Side-chain edits in a minibinder against a Bacillota phosphoesterase

The target was a phosphoesterase from Bacillota.

Target sequence: MRILVVSDTHGNYPLLARVIKAAGRIDLFIHAGDSGRDLTALTRDFPGLALKAVAGNCDLYSDLPRELLFQAGGHRLFLTHGHRYRVKWDLLRLSLEGQERQAEVVIFGHTHAPLINYDQGILFFNPGSLYRNSTGERPSYGWLEIGPDGIQPRIEFIAAKKCGAGV

Starting minibinder: SAKEELRRRLRAMRHVLFRRMRKFLKRVLDAPPRNQRVFQLGEDRFLIIYRDPNGRIFFIEITFGKTSVFYLVYRYVRQ

Predicted complex (target, then binder):
Amino acid sequence: MRILVVSDTHGNYPLLARVIKAAGRIDLFIHAGDSGRDLTALTRDFPGLALKAVAGNCDLYSDLPRELLFQAGGHRLFLTHGHRYRVKWDLLRLSLEGQERQAEVVIFGHTHAPLINYDQGILFFNPGSLYRNSTGERPSYGWLEIGPDGIQPRIEFIAAKKCGAGV
Amino acid sequence: SAKEELRRRLRAMRHVLFRRMRKFLKRVLDAPPRNQRVFQLGEDRFLIIYRDPNGRIFFIEITFGKTSVFYLVYRYVRQ
């Protein structure tokens, strides 16, 4: 099972659309919040795409849920933007909530900093931002690949264009 | 060596990681020296540069906490 995870796209829909077109098989698409109008455009252009999404702190007047708890590939996933748990300060509040919900994976955004952290049987996963990462890194997104042996997370950074060479 | 220290730390923390991730890290560390290099960037911080059998380059950053493992597997992709 291949899950594409993005967050904090902030109106950079052209890059989001290119990532989806280049991704190959996507069994589930997840947006961890601060999507602006990008999900409206996405549902127009990719109507068959299975979608889970939450509202971020910048998604004013959104009909999206604040958080989701769901099953994917036999695992219990907790999806939140993270701002309500003060994830820019530390992960303590989010970790306590993940344990309370018996989540195997906690997916969040908000920090604009990609992160993969295993703690006490929970995978904490932040894909970073497809707009601008706070770490100075290129825009990023993530994959969760689920198989018989569990979940393999990965981050992908958008490479800078080569100057002059063309290949 | 950085590689021996990383193996020791991973063994001590194996209960924290998914089995799939442990199998992946073992395959990476067992690869010939031309396909992986391990750098210790601090007391608890490691970097692996790994070339898979298909020639793709992965960067694997590992930071050990008291009860946790921060782990970032990434590569750069073109638009």

All structures and effects on binding described here were computed predictions, with none measured experimentally.

The first variant carried V77->K, in the binder's fourth strand, and the model found it less likely to bind than the start. Valine had rested against target Y141 and E156 while its backbone hydrogen-bonded to target F157 and A159. With lysine, the binder could not be placed reliably. A compact, beta-branched residue probably suited this stretch of paired strand better than a long, charged one.

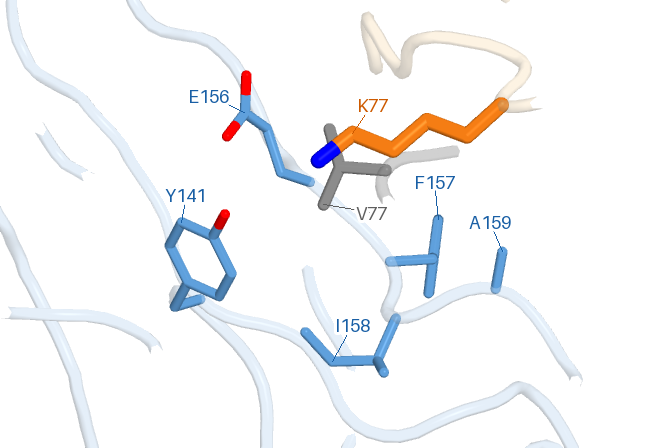
V77->K overlaid on the earlier pose near target Y141 and E156, with the old side chain gray, the new one orange and target residues blue. Throughout, dashed lines are the polar contacts of just the one model drawn; the text goes by what most predictions agree on, which may be fewer bonds.

V77->R also left the design less likely to bind than the start, by the model. Arginine could in principle have paired with target E156, but no dependable complex emerged, again suggesting a preference for a short hydrophobic side chain. Binder V77 stayed.

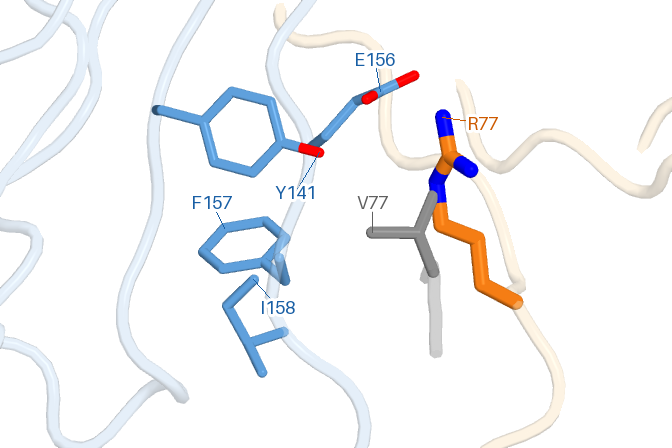
V77->R overlaid on the earlier pose, beside target Y141, E156 and I158.

With Y71->V, earlier in the same strand, predicted binding became far more likely. Valine kept the backbone hydrogen bond to target I116 and the packing against target Y118, giving up tyrosine's packing on I116. Binder F18 gained contact with target G121 and I122, and binder R20 traded its backbone bond with target D149 for a bond to the backbone of target E145. The smaller, strand-favoring residue may have let its neighbors settle more closely. This became the running best.

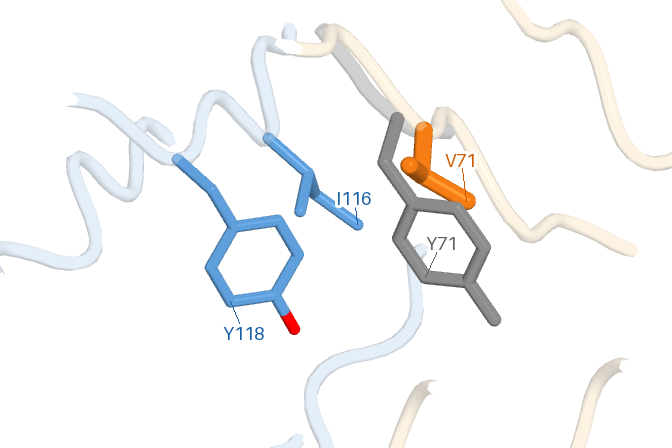
Y71->V with target I116 and Y118.

Adding Y74->M made that design far less likely to bind in the model. Tyrosine had lain across target I155 and F157, whereas methionine reached only F157. Binder M21 and R75 also lost their packing on target Q152 and E156, respectively. A flexible chain apparently could not replace a broad ring on this hydrophobic patch, and the edit was dropped.

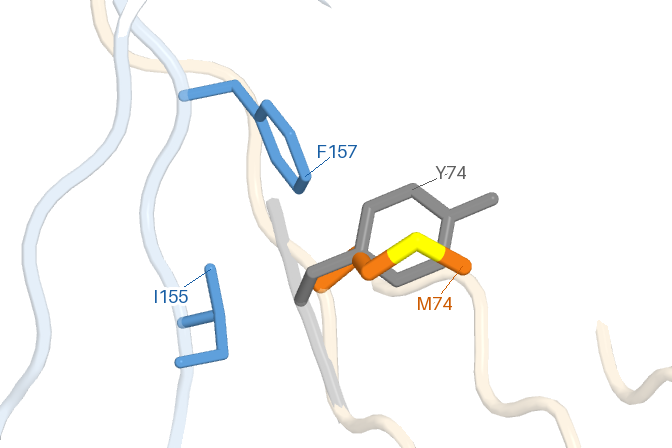
Y74->M with target I155 and F157.

The next variant combined L17->I, R20->E and Y74->Q, and the model rated it far less likely to bind than the running best. It had no reliable placement. Binder L17 had touched target Y118, R20 had lain against target D149, and Y74 had covered target I155 and F157. An acid beside D149 or a polar amide on the hydrophobic patch could each have hurt, but the edits' effects could not be separated.

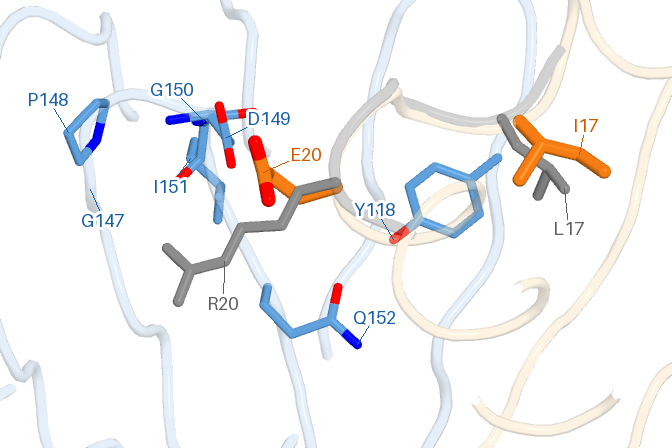
R20->E and L17->I overlaid on the earlier pose, near target Y118, D149 and Q152.

For V69->E, the prediction was a design far less likely to bind. Valine had paired its backbone with target Y118, and the glutamate variant gave no trustworthy arrangement. Glutamate favors strands less than valine does and would have brought negative charge near target D119, either of which might have disturbed the pairing.

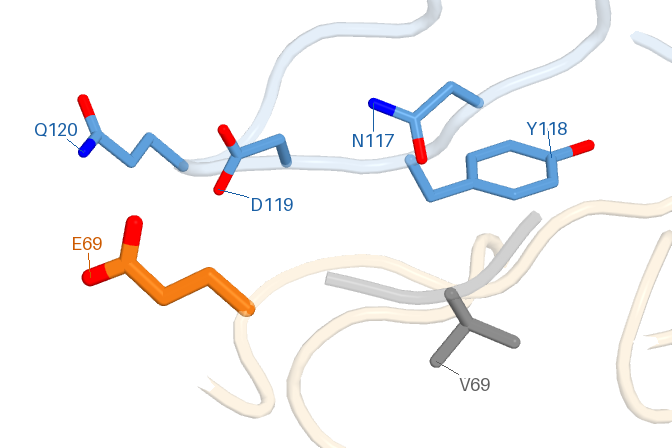
V69->E overlaid on the earlier pose, beside target Y118 and D119.

L72->K likewise made binding far less likely than for the running best, by the model. Leucine had sat among target P114, I116 and I155, and with lysine the binder's position became uncertain. The probable cost was burying a charge among those nonpolar residues.

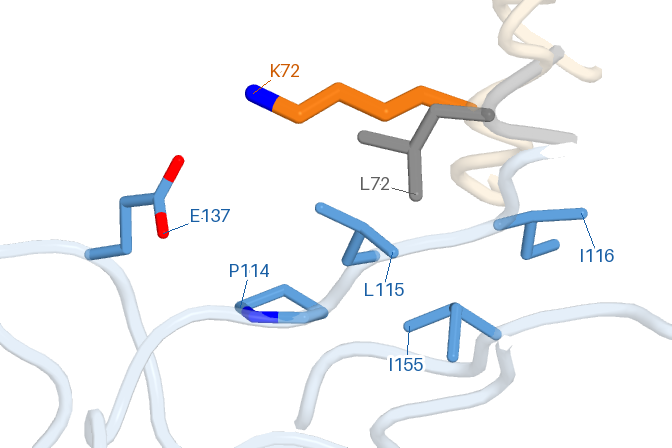
L72->K overlaid on the earlier pose, among target P114, I116 and I155.

In the binder's second helix, R20->A produced a design the model considered more likely to bind. Arginine had hydrogen-bonded to the backbones of target E145 and G150 and stretched along target D149 through Q152. Alanine still touched D149 and Q152, and it restored the backbone-to-backbone bond with D149. A small side chain may have helped the helix sit against this target loop. The edit joined Y71->V in the running best.

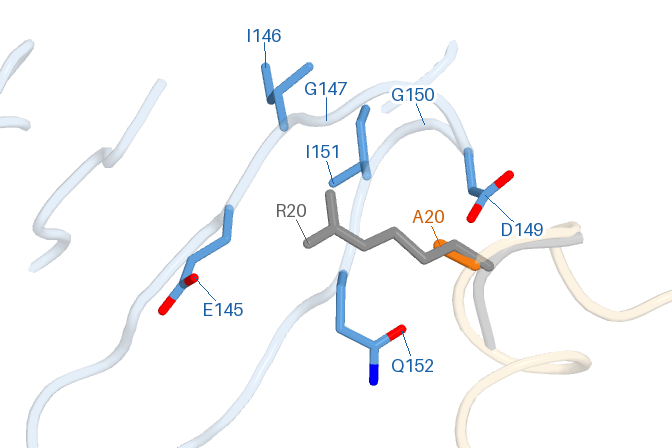
R20->A with target E145, D149, G150 and Q152.

Together, A20->N, S68->V and V73->L were predicted to be far less likely to bind than that new running best. No convincing complex was found. Binder A20 had bonded to target D149, S68 had touched target D119, and V73 had contacted target R154 while pairing with target I155. A nonpolar group beside D119 or the loss of beta-branching in the strand might have mattered, though no single edit could be blamed.

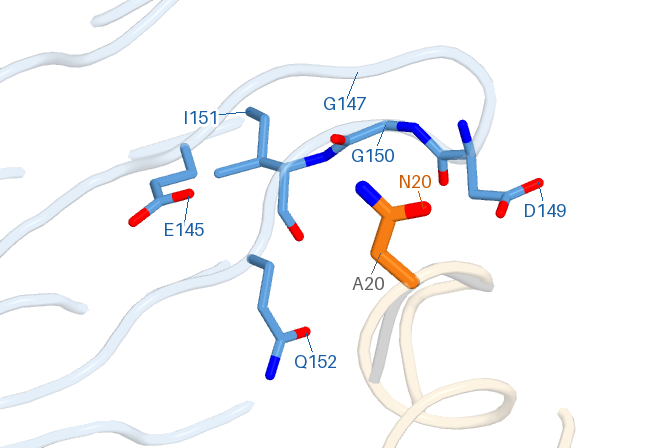
A20->N overlaid on the earlier pose, near target D149, G150 and Q152.

The model judged L72->V far less likely to bind. Valine lost leucine's contact with target P114 and only grazed target I116 and I155. Binder F18 and M21 also lost packing on target E104 and Q152, respectively. Taken with the lysine variant, this suggested that the position needed reach as well as hydrophobic character, and L72 remained.

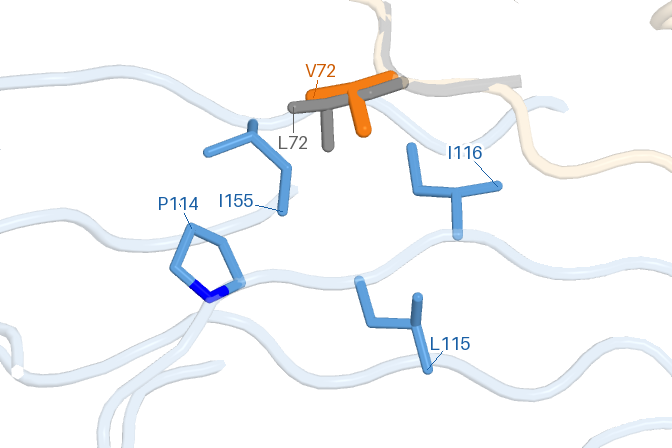
L72->V with target P114, I116 and I155.

A variant carrying A20->M, Y74->Q and R75->Y came out far less likely to bind, by the model, which could not settle on a placement. The edits put bulk back beside target D149, removed the ring from target I155 and F157, and eliminated the charge behind binder R75's salt bridge to target E156. Any of these could have contributed, and none was carried forward.

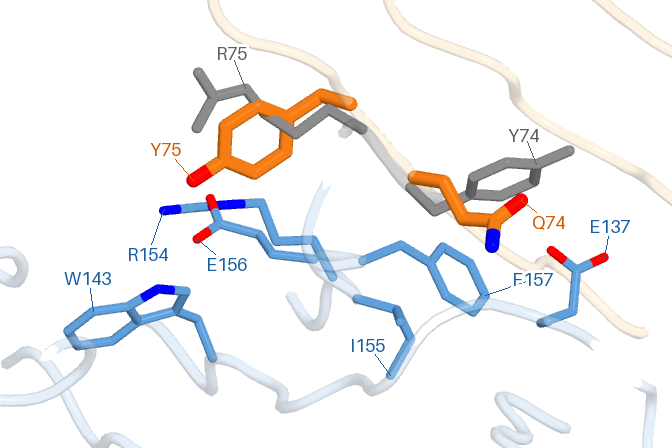
R75->Y and Y74->Q overlaid on the earlier pose, near target I155, E156 and F157.

Reversing a charge with R19->D left the predicted likelihood of binding about the same. Arginine had formed a salt bridge with target D149 and a hydrogen bond to the backbone of target P148, while aspartate scarcely met D149. Those polar contacts were perhaps worth little in competition with water. The running best kept R19.

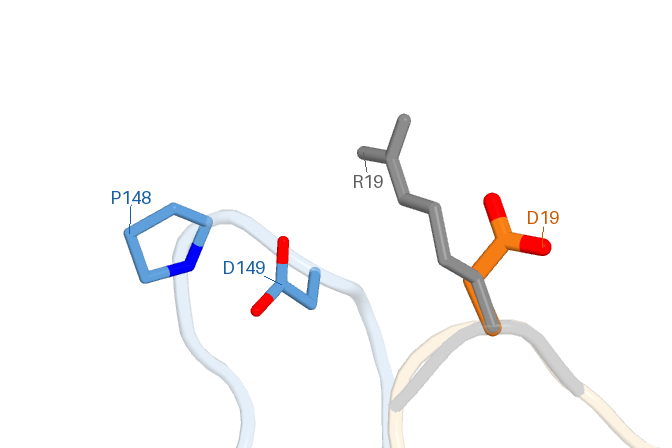
R19->D with target P148 and D149.

K23->N, F70->N and Q79->I together made the design more likely to bind, according to the model. Binder N23 replaced a salt bridge to target D149 with a hydrogen bond. Binder N70 exchanged phenylalanine's packing on target L115 and N117 for a hydrogen bond to the backbone of target I116.

At the binder's tail, glutamine had touched target L15 and I158 and hydrogen-bonded to target R18. Isoleucine kept I158, bonded to R18 through its backbone, and nestled against R18, V19 and A22 on the target helix. That hydrophobic packing was a plausible benefit, but the gain belonged to the set, and all three edits entered the running best.

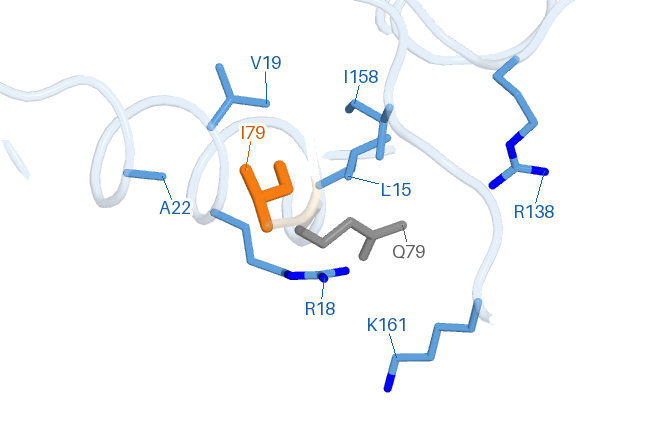
Q79->I with target L15, R18, V19, A22 and I158.

After Y76->I, the model saw essentially no change in the chance of binding. Tyrosine had leaned on target F157, and isoleucine touched target A159 instead. Binder F58 and R75 picked up packing on target R154, and binder L72 regained target I155, while R75 lost its packing on target E156. These exchanges may have balanced out, and Y76 was retained.

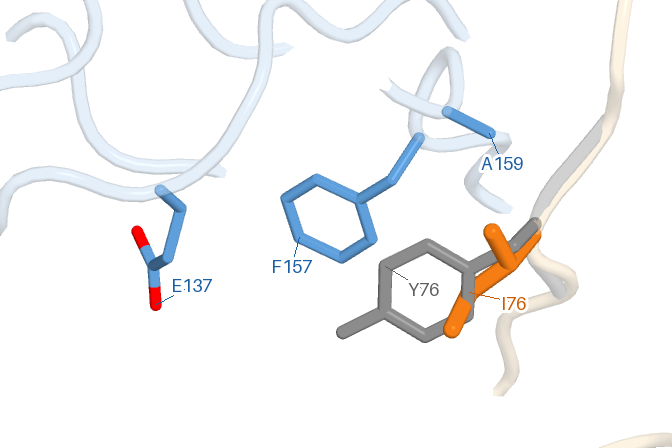
Y76->I with target F157 and A159.

Predicted binding became far less likely with Y74->P. Like methionine, proline kept target F157 but lost target I155, and binder M21 and F24 no longer packed against target Q152. Besides removing the aromatic ring, proline probably strained the strand between binder V73 and R75, both of which paired with the target backbone.

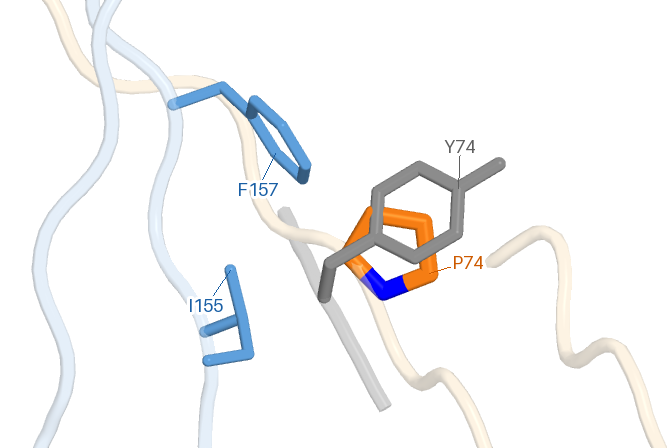
Y74->P with target I155 and F157.

F24->V, in the second helix, was about as likely to bind as the running best, by the model. Both side chains touched target Q152. Binder A20 and M21 lost their contacts with Q152, while binder F58 gained one with target R154. The contacts did not clearly explain the unchanged outcome, and the edit was not kept.

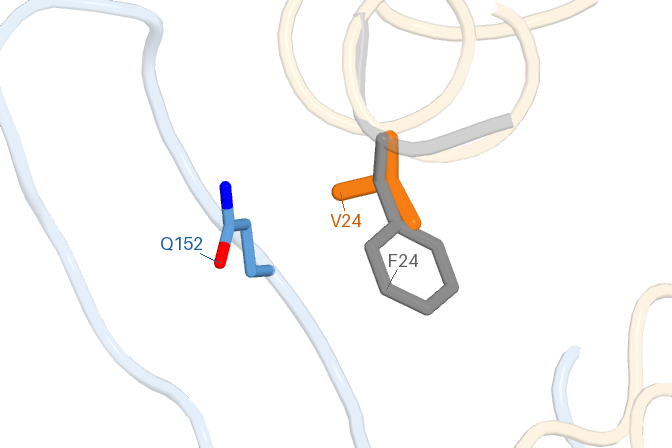
F24->V with target Q152.

The best design overall carried R20->A, K23->N, F70->N, Y71->V and Q79->I. It was far more likely to bind than the start, by the model, and its interface was confidently predicted.

Final sequence: SAKEELRRRLRAMRHVLFRAMRNFLKRVLDAPPRNQRVFQLGEDRFLIIYRDPNGRIFFIEITFGKTSVNVLVYRYVRI

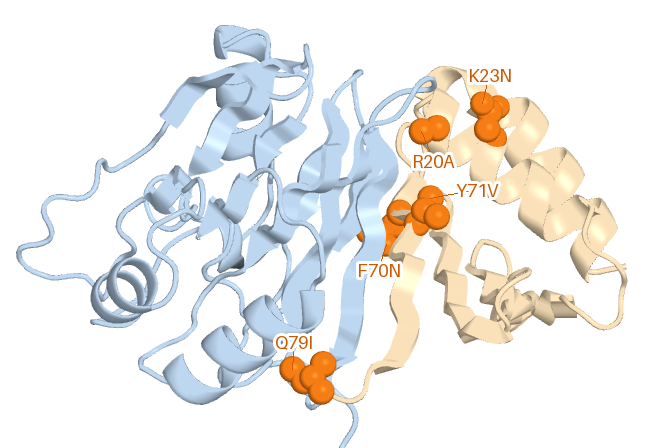
The whole final complex, with the target pale blue, the binder pale orange and side chains that differ from the start as orange spheres.

For this target, the predictions favored a binder strand spanning positions 69 to 77 that paired its backbone with target I116 and Y118 at one end and target I155, F157 and A159 at the other. Along that strand they preferred valine at 69, 71 and 77, leucine's nonpolar reach at 72, and an aromatic ring at 74. Binder F18 and M21 on target Y118, and binder R75 on target E156, were also part of the interface, though none was edited alone.

Around the strand, the predictions favored a small residue at binder position 20 and, as a group, asparagines at 23 and 70 with isoleucine at 79. Binder positions 19, 24 and 76 each tolerated the one replacement tried. The things to avoid, by the model, were the charged residues tried at 69, 72 and 77, a bulky tyrosine at 71, a shorter side chain at 72, and loss of the ring at 74.